# A Minibinder on the Helical Face of an S23 Ribosomal Protein

The surface covered by this binder was a largely helical face of the S23 ribosomal protein from Bacteroidota. Leucine, valine, alanine and tyrosine side chains formed a mostly nonpolar patch, bordered by charged residues.

Target sequence: MGRHRYEDLEVYKKSVDLAVLVSLRTRKYPDFEKFSLVSQTNRAVYSISNNIAEGAGRGGNAEFRNFLHYSLGSLNEVENELLLAQKLGYLEDKEYLDFKDRAEIIKKMLINLIKAL

Starting binder, 63 residues: SREDLIADLELLAELDAYFSRAAARAFPGARGGPFGRTARSRRAQARESFEEAASEVRERLAQ

Co-folded model of the target and the binder:
């Protein structure tokens, strides 16, 4: 009953932390990306935590599971956009790997939470 | 640079407001389904993330 409550608090916090770090970094991409890669990446990373919160607010496990899948989709999109940024030279390899490691932790937590519902 | 750090603080303030509104829409009250009792804590967690980041930037500005 309260078991997944702590897990969704943790994954929510980590997803907001990722959004903070990503947004602070994408702000420094070249200006011509402001309305393309920056906007696309930020929208996707905000959606991770927003979908967790939306699902948790609905109060049903089936609905929560659906929103957690939306969060996984947004996370995969963020990973792809960060990979593109690395290939374009906007991110150093170490910066990309740090973001990827953080995303993988969130992904595992989302999958585990979905299974427990 | 100092200008970059100030811009970082401005962005963090904007994100804090954005996520506070998003959490309020998702958690309209203290009551809800099985997760409703933690709605206030999730809003607080989001704000904590921004305060943590802002505190680090302010420390760098003080250098």

The binder used two helices. Helix 1 ran from target R27 and L24 past Y46 to A53, while helix 2 lay along target L9, Y12, K13, V16 and D17. Each step made one or two substitutions in the running best and was ranked against it. All structures and outcomes described here were predicted by computation, and none was tested in the laboratory.

## The start of helix 2 and the patch around target L24

Step 1 made F35R near the start of helix 2, and the variant ranked about the same as the starting design. The phenylalanine had rested against target H4, A56 and F64, whereas the arginine only grazed G57, R58 and G59. The aromatic contacts appeared dispensable, but the substitution was not kept.

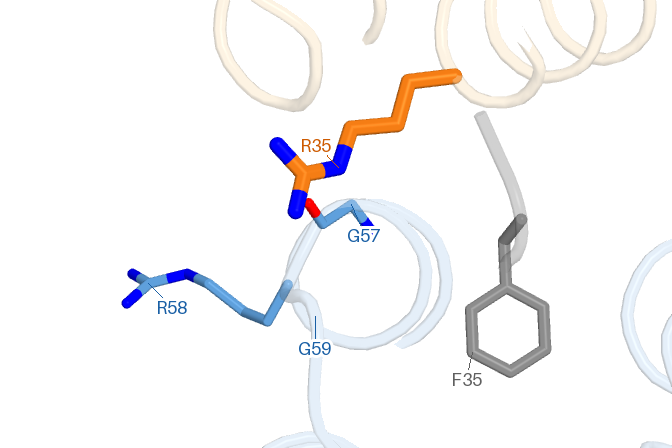
F35R near target G57, R58 and G59, with the old binder laid onto the new pose, the old side chain gray, the new one orange and target residues blue. Each close-up shows one of several predicted models, with close polar atoms joined by dashes; the text follows the consensus of the predictions, so the two can differ.

Step 2, D8F in helix 1, ranked far lower. The aspartate had lain against target L24 and formed salt bridges with R27 and K28. No reliable pose emerged for the variant, plausibly because an uncharged ring could not pair with that basic patch.

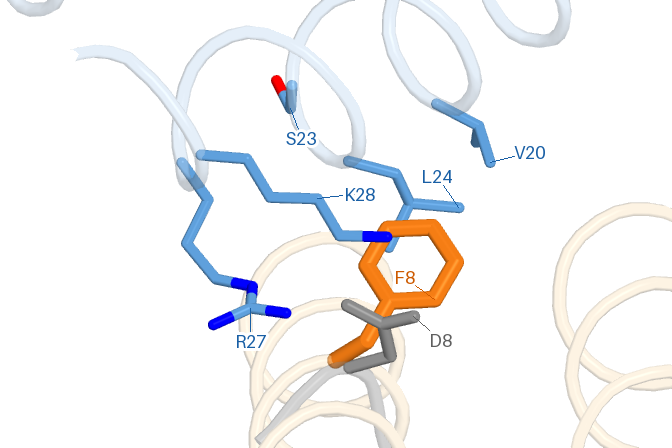
D8F laid onto the earlier pose, near target L24, R27 and K28.

Step 3 combined A7Y in helix 1 with F50Q in helix 2, and the modelled interface deteriorated sharply. Binder A7 had scarcely reached target R27, while F50 had covered target V16 and V20. The variant could not be placed with confidence. A polar amide would be a poor cover for valines, although the added tyrosine may also have contributed.

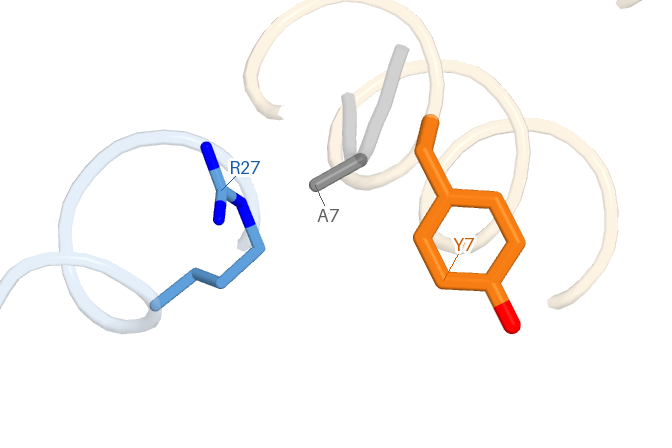
A7Y laid onto the earlier pose, beside target R27.

In step 4, L12N in helix 1 and F35L in helix 2 together ranked far worse. Binder L12 had contacted target L24, and F35 had met target H4, A56 and F64; the new binding geometry was uncertain. Since position 35 had tolerated arginine, the polar asparagine was the likelier cause, though it was not tried alone.

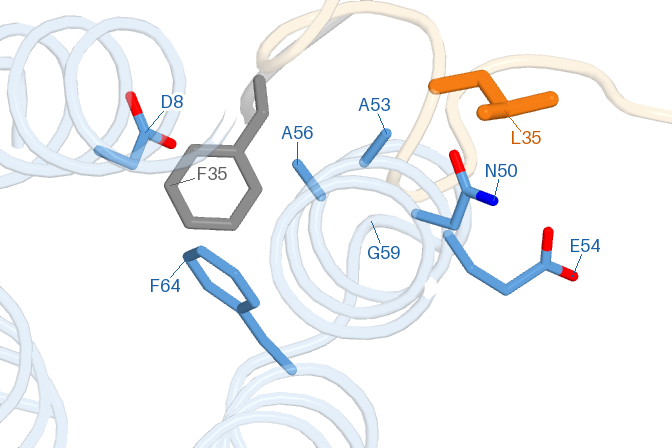
F35L laid onto the earlier pose, near target A53, A56, G59 and F64.

## The two ends of helix 1

With A26H, at the end of helix 1, step 5 ranked lower. The alanine's methyl group had sat against target A53, and the histidine met E54 instead. The exchange suggested that a small side chain suited this site better than a ring.

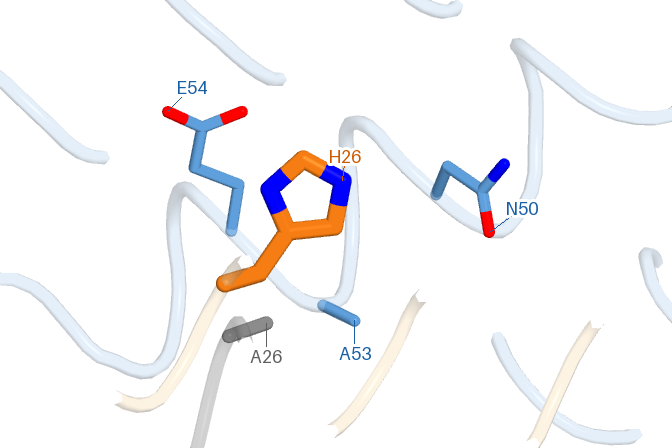
A26H with target N50, A53 and E54.

Step 6 made L12T alone and ranked far lower. The leucine had rested on target L24, and with threonine no dependable pose was found. Threonine, like asparagine in step 4, is smaller and more polar than leucine, so the position probably needed nonpolar reach. The starting design remained the running best.

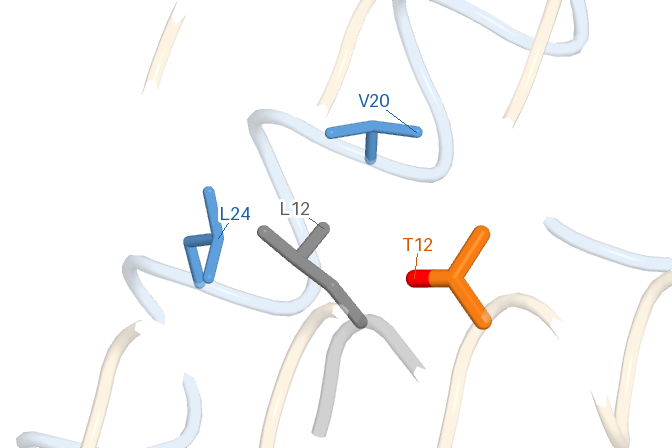
L12T laid onto the earlier pose, with target V20 and L24.

## The nonpolar patch and its polar borders

Step 7 placed R42L in helix 2, and the modelled interface improved. The arginine had formed a salt bridge with target D8 while lying against L9 and Y12. Leucine gave up the bridge, kept the other contacts and reached target A53, suggesting that these surroundings favored hydrocarbon over charge. Elsewhere, binder D4 gained a salt bridge with target R27 and binder S41 met target L9, while binder Q45 lost its hydrogen bond to the L9 backbone. R42L was carried forward.

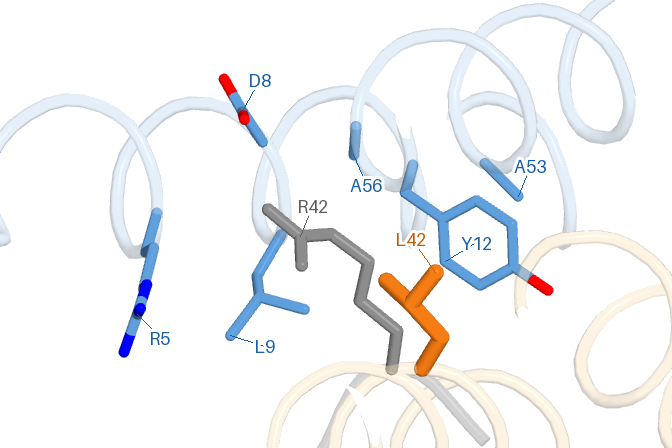
R42L among target D8, L9, Y12 and A53.

Step 8, D8Y in helix 1, ranked far worse than the new running best. The aspartate had still touched target L24 and paired with R27, but the tyrosine variant had no well-defined pose. Both aromatic replacements had thus fared alike, which could reflect lost charge, excess bulk or both.

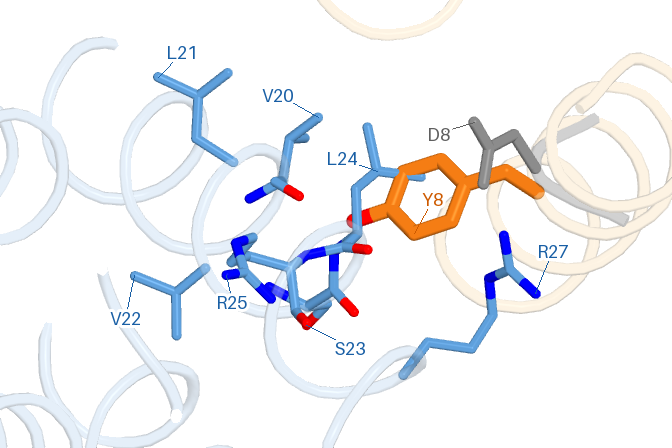
D8Y laid onto the earlier pose, near target S23, L24 and R27.

In step 9, S49V in helix 2 ranked higher. The serine had hydrogen-bonded to target K13 and D17 and touched V16. Valine fitted against the same residues without those bonds, so nonpolar contact was apparently worth more here. Binder L12 gained target V20, and binder L11 lost target R27. The salt bridge to target K13 passed from binder E52 to E48, and E52 no longer sat near the like-charged target D17, which may also have helped. This variant became the running best.

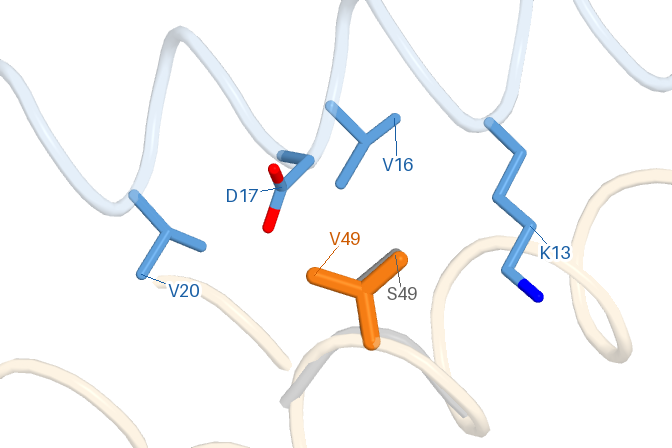
S49V with target K13, V16, D17 and V20.

Step 10 made Y18E in helix 1, and the modelled interface deteriorated. The tyrosine had lain against target Y46 and hydrogen-bonded to N50. Glutamate merely brushed Y46, and neighboring binder F19 lost contact with target A19. A carboxylate seemed unable to stand in for the ring and its hydroxyl.

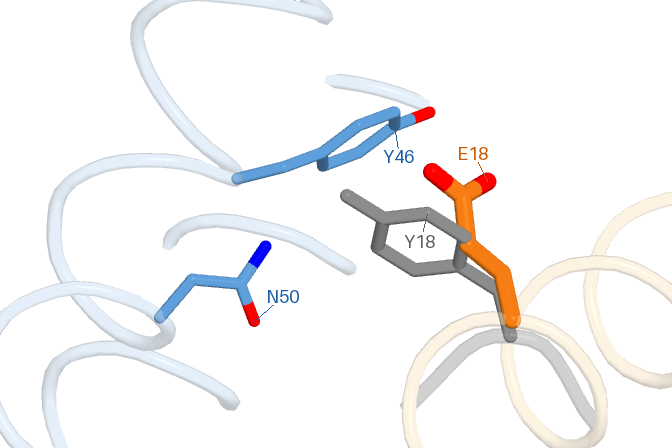
Y18E with target Y46 and N50.

After S41K in helix 2, step 11 ranked about level with the running best. The serine's contact with target L9 had by then become marginal. Lysine met that leucine more fully, but binder F35 lost target A56. The added contact brought no evident advantage, and serine stayed.

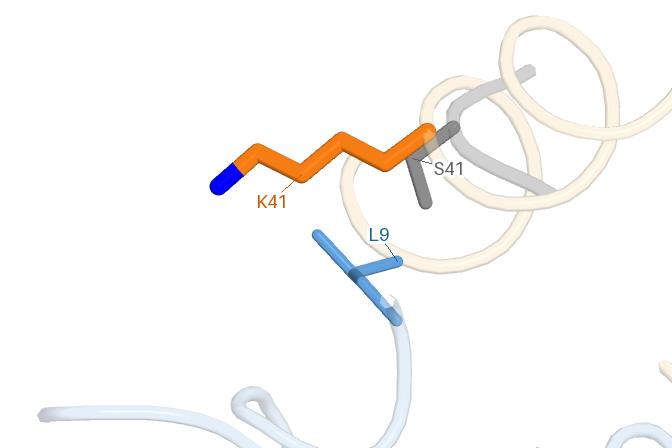
S41K beside target L9.

## The surfaces around target A53, Y46 and V16

Step 12, A26M in helix 1, ranked worse. Methionine kept the alanine's contact with target A53 and added N50 and E54, while binder F27, in the adjoining loop, lost target A56. Together with the histidine result, this suggested limited room at position 26, even for a side chain that touched more of the target.

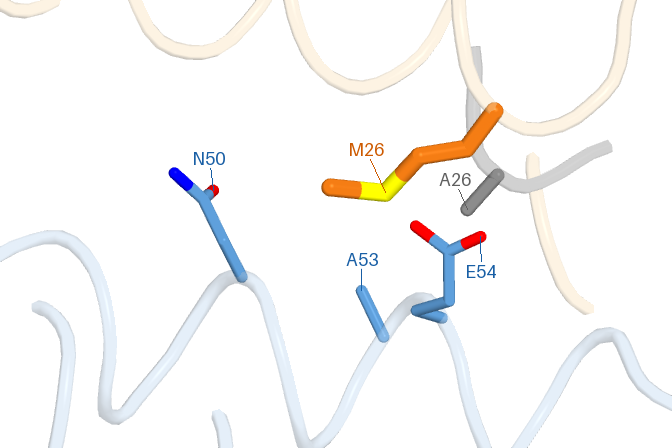
A26M with target N50, A53 and E54.

Step 13 paired L15W in helix 1 with P34L in helix 2 and ranked far lower. Tryptophan retained the leucine's contact with target Y46 and added a hydrogen bond to S23, but binder Y18 lost its bond to target N50. Binder position 34 exchanged target R58 and G59 for M1 and R5. Either the bulky indole or the loss of a proline at the helix start could have disturbed the fit.

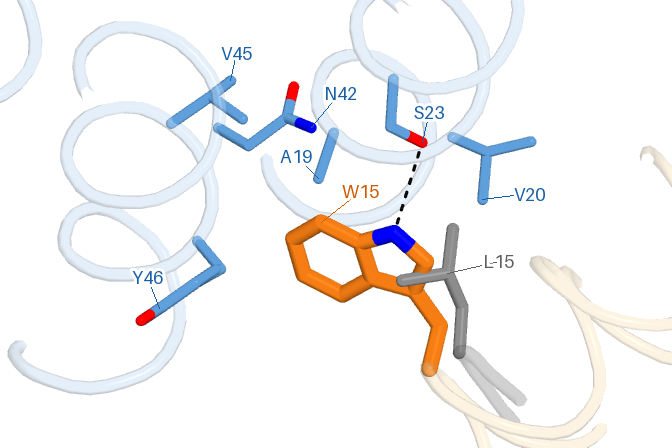
L15W near target A19, V20, S23 and Y46.

With G36D and V49W, both in helix 2, the modelled interface deteriorated greatly in step 14. Position 36 had no lasting target contact before or after. Tryptophan hydrogen-bonded to target D17 but left K13 and V16 for V20 and L21. Contacts shifted elsewhere too: binder L15 replaced L12 on target V20, binder F27 replaced L42 on target A53, and binder Q45 lost target Y12. The ring may have been too large, although an effect of aspartate on the binder's own shape could not be excluded.

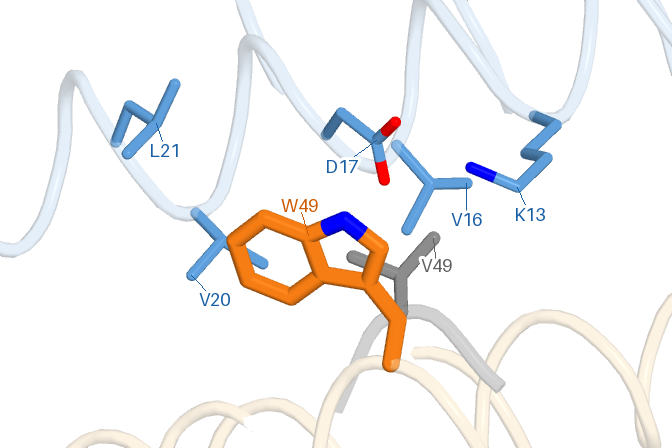
V49W with target K13, V16, D17, V20 and L21.

## The region from target Y12 to V20

Step 15 combined A23I in helix 1 with F35R in helix 2 and ranked better. Isoleucine reached target Y12, where alanine had made no consistent contact. Arginine traded the phenylalanine's contacts with target A56, G60, N61 and F64 for a hydrogen bond to the G57 backbone. Binder F19 and A26 gained target S49 and E54, respectively, while binder Q45 lost target Y12. The neutral result of step 1 pointed toward the isoleucine, but it came from a different background, so the credit stayed with the pair. Both substitutions were carried forward.

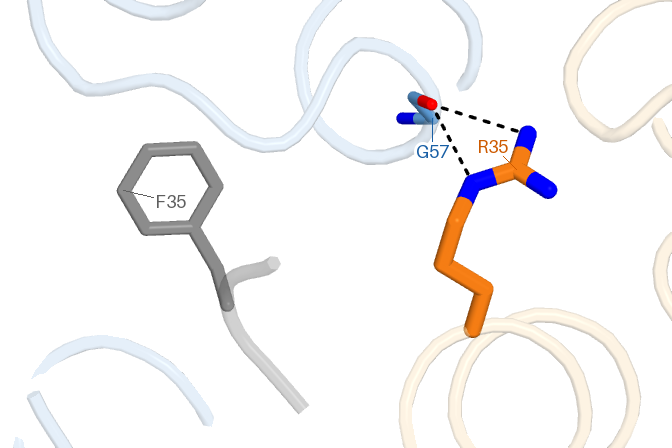
F35R beside target G57, with the old binder laid onto the new pose.

In step 16, L12Y in helix 1 and L42I in helix 2 ranked lower. Tyrosine preserved contact with target V20 and L24, while isoleucine kept target L9 and Y12 but missed A53. Binder D4 lost its backbone hydrogen bond to target R27, and binder I23 lost target Y12, although binder L15 and A46 gained target V20 and Y12, respectively. Side-chain shape seemed to matter at one or both leucine sites.

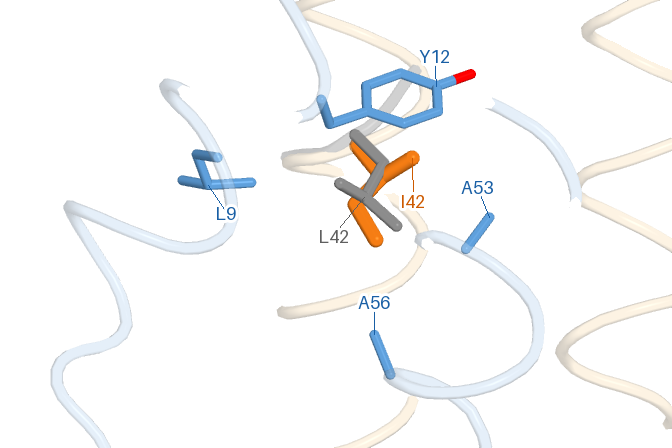
L42I with target L9, Y12, A53 and A56.

Step 17 made A7R and F19P, both in helix 1, and the variant ranked far worse. Binder A7 had skimmed target R27, and F19 had nestled against target A19, Y46 and S49; neither replacement held a stable contact. The binder shifted, separating its L12 from target V20 and its I23 from target Y12, and breaking the bond from its Y18 to target N50. Proline removed the aromatic surface and may have distorted the helix, though arginine near the target's basic patch could have added to the damage.

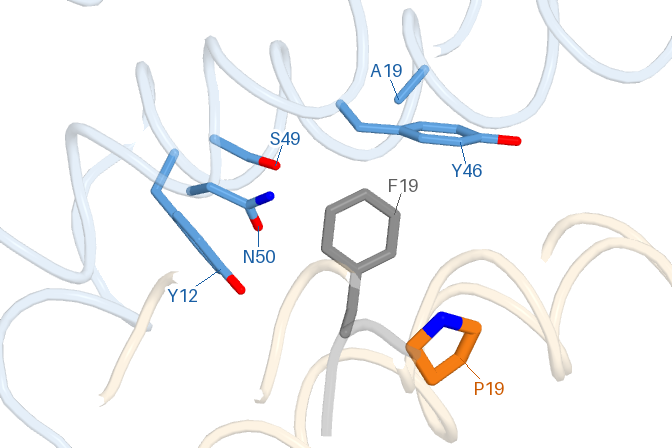
F19P among target Y12, A19, Y46, S49 and N50.

Step 18, L15M in helix 1, left the ranking essentially unchanged. Leucine had contacted target Y46, and the flexible methionine also reached A19, V20 and S23. Binder A46 gained target Y12 as binder I23 lost it. The contacts alone did not explain why the wider reach brought no benefit, and leucine was retained.

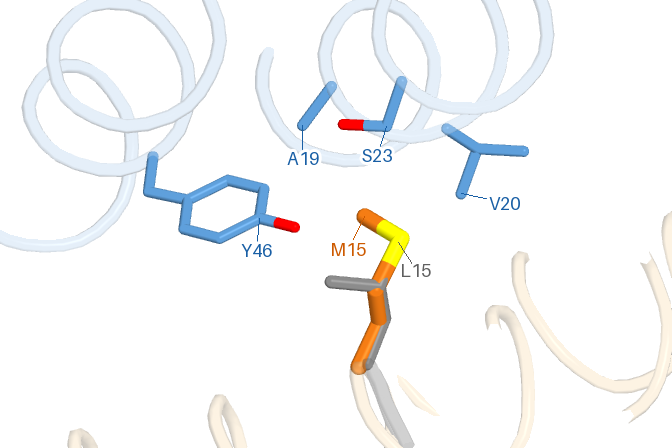
L15M with target A19, V20, S23 and Y46.

## The interface as a whole

The best design overall came from step 15 and carried A23I, F35R, R42L and S49V. It ranked far higher than the starting design, and its interface was predicted with confidence.

Final binder sequence: SREDLIADLELLAELDAYFSRAIARAFPGARGGPRGRTARSLRAQAREVFEEAASEVRERLAQ

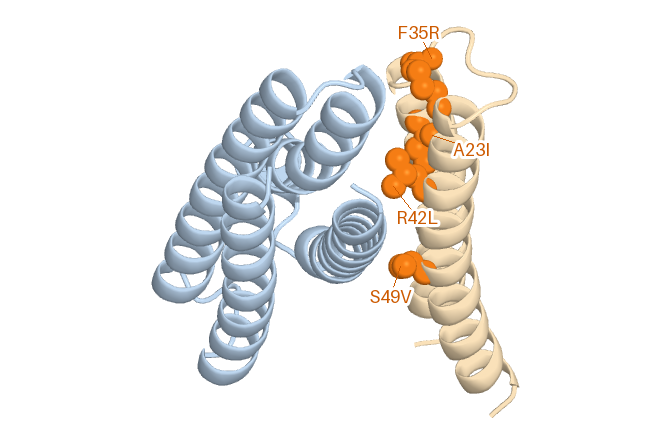
The whole final complex, with the target pale blue, the binder pale orange and the side chains that differ from the start as orange spheres.

The predictions favored closely fitted nonpolar side chains with a few polar anchors. On helix 1, these were D8 paired with target R27, L12 against target V20 and L24, and the rings of Y18 and F19 around target Y46, with Y18 also bonding to target N50. Position 15 accepted leucine or methionine, and position 26 did best as alanine. On helix 2, they favored leucine at 42 against target L9, Y12 and A53, and compact valine at 49 over target V16, beside the retained binder F50. Binder I23, reaching target Y12, was favored together with R35.

The predictions disfavored aromatic rings at binder position 8, small polar residues at 12, glutamate at 18 and larger side chains at 26. Tryptophan at 15 or 49, proline at 19, glutamine at 50 and the combination of tyrosine at 12 with isoleucine at 42 also looked worth avoiding, though that evidence came only from paired substitutions. On this surface, matching the size and polarity of each site appeared to matter more than adding contacts.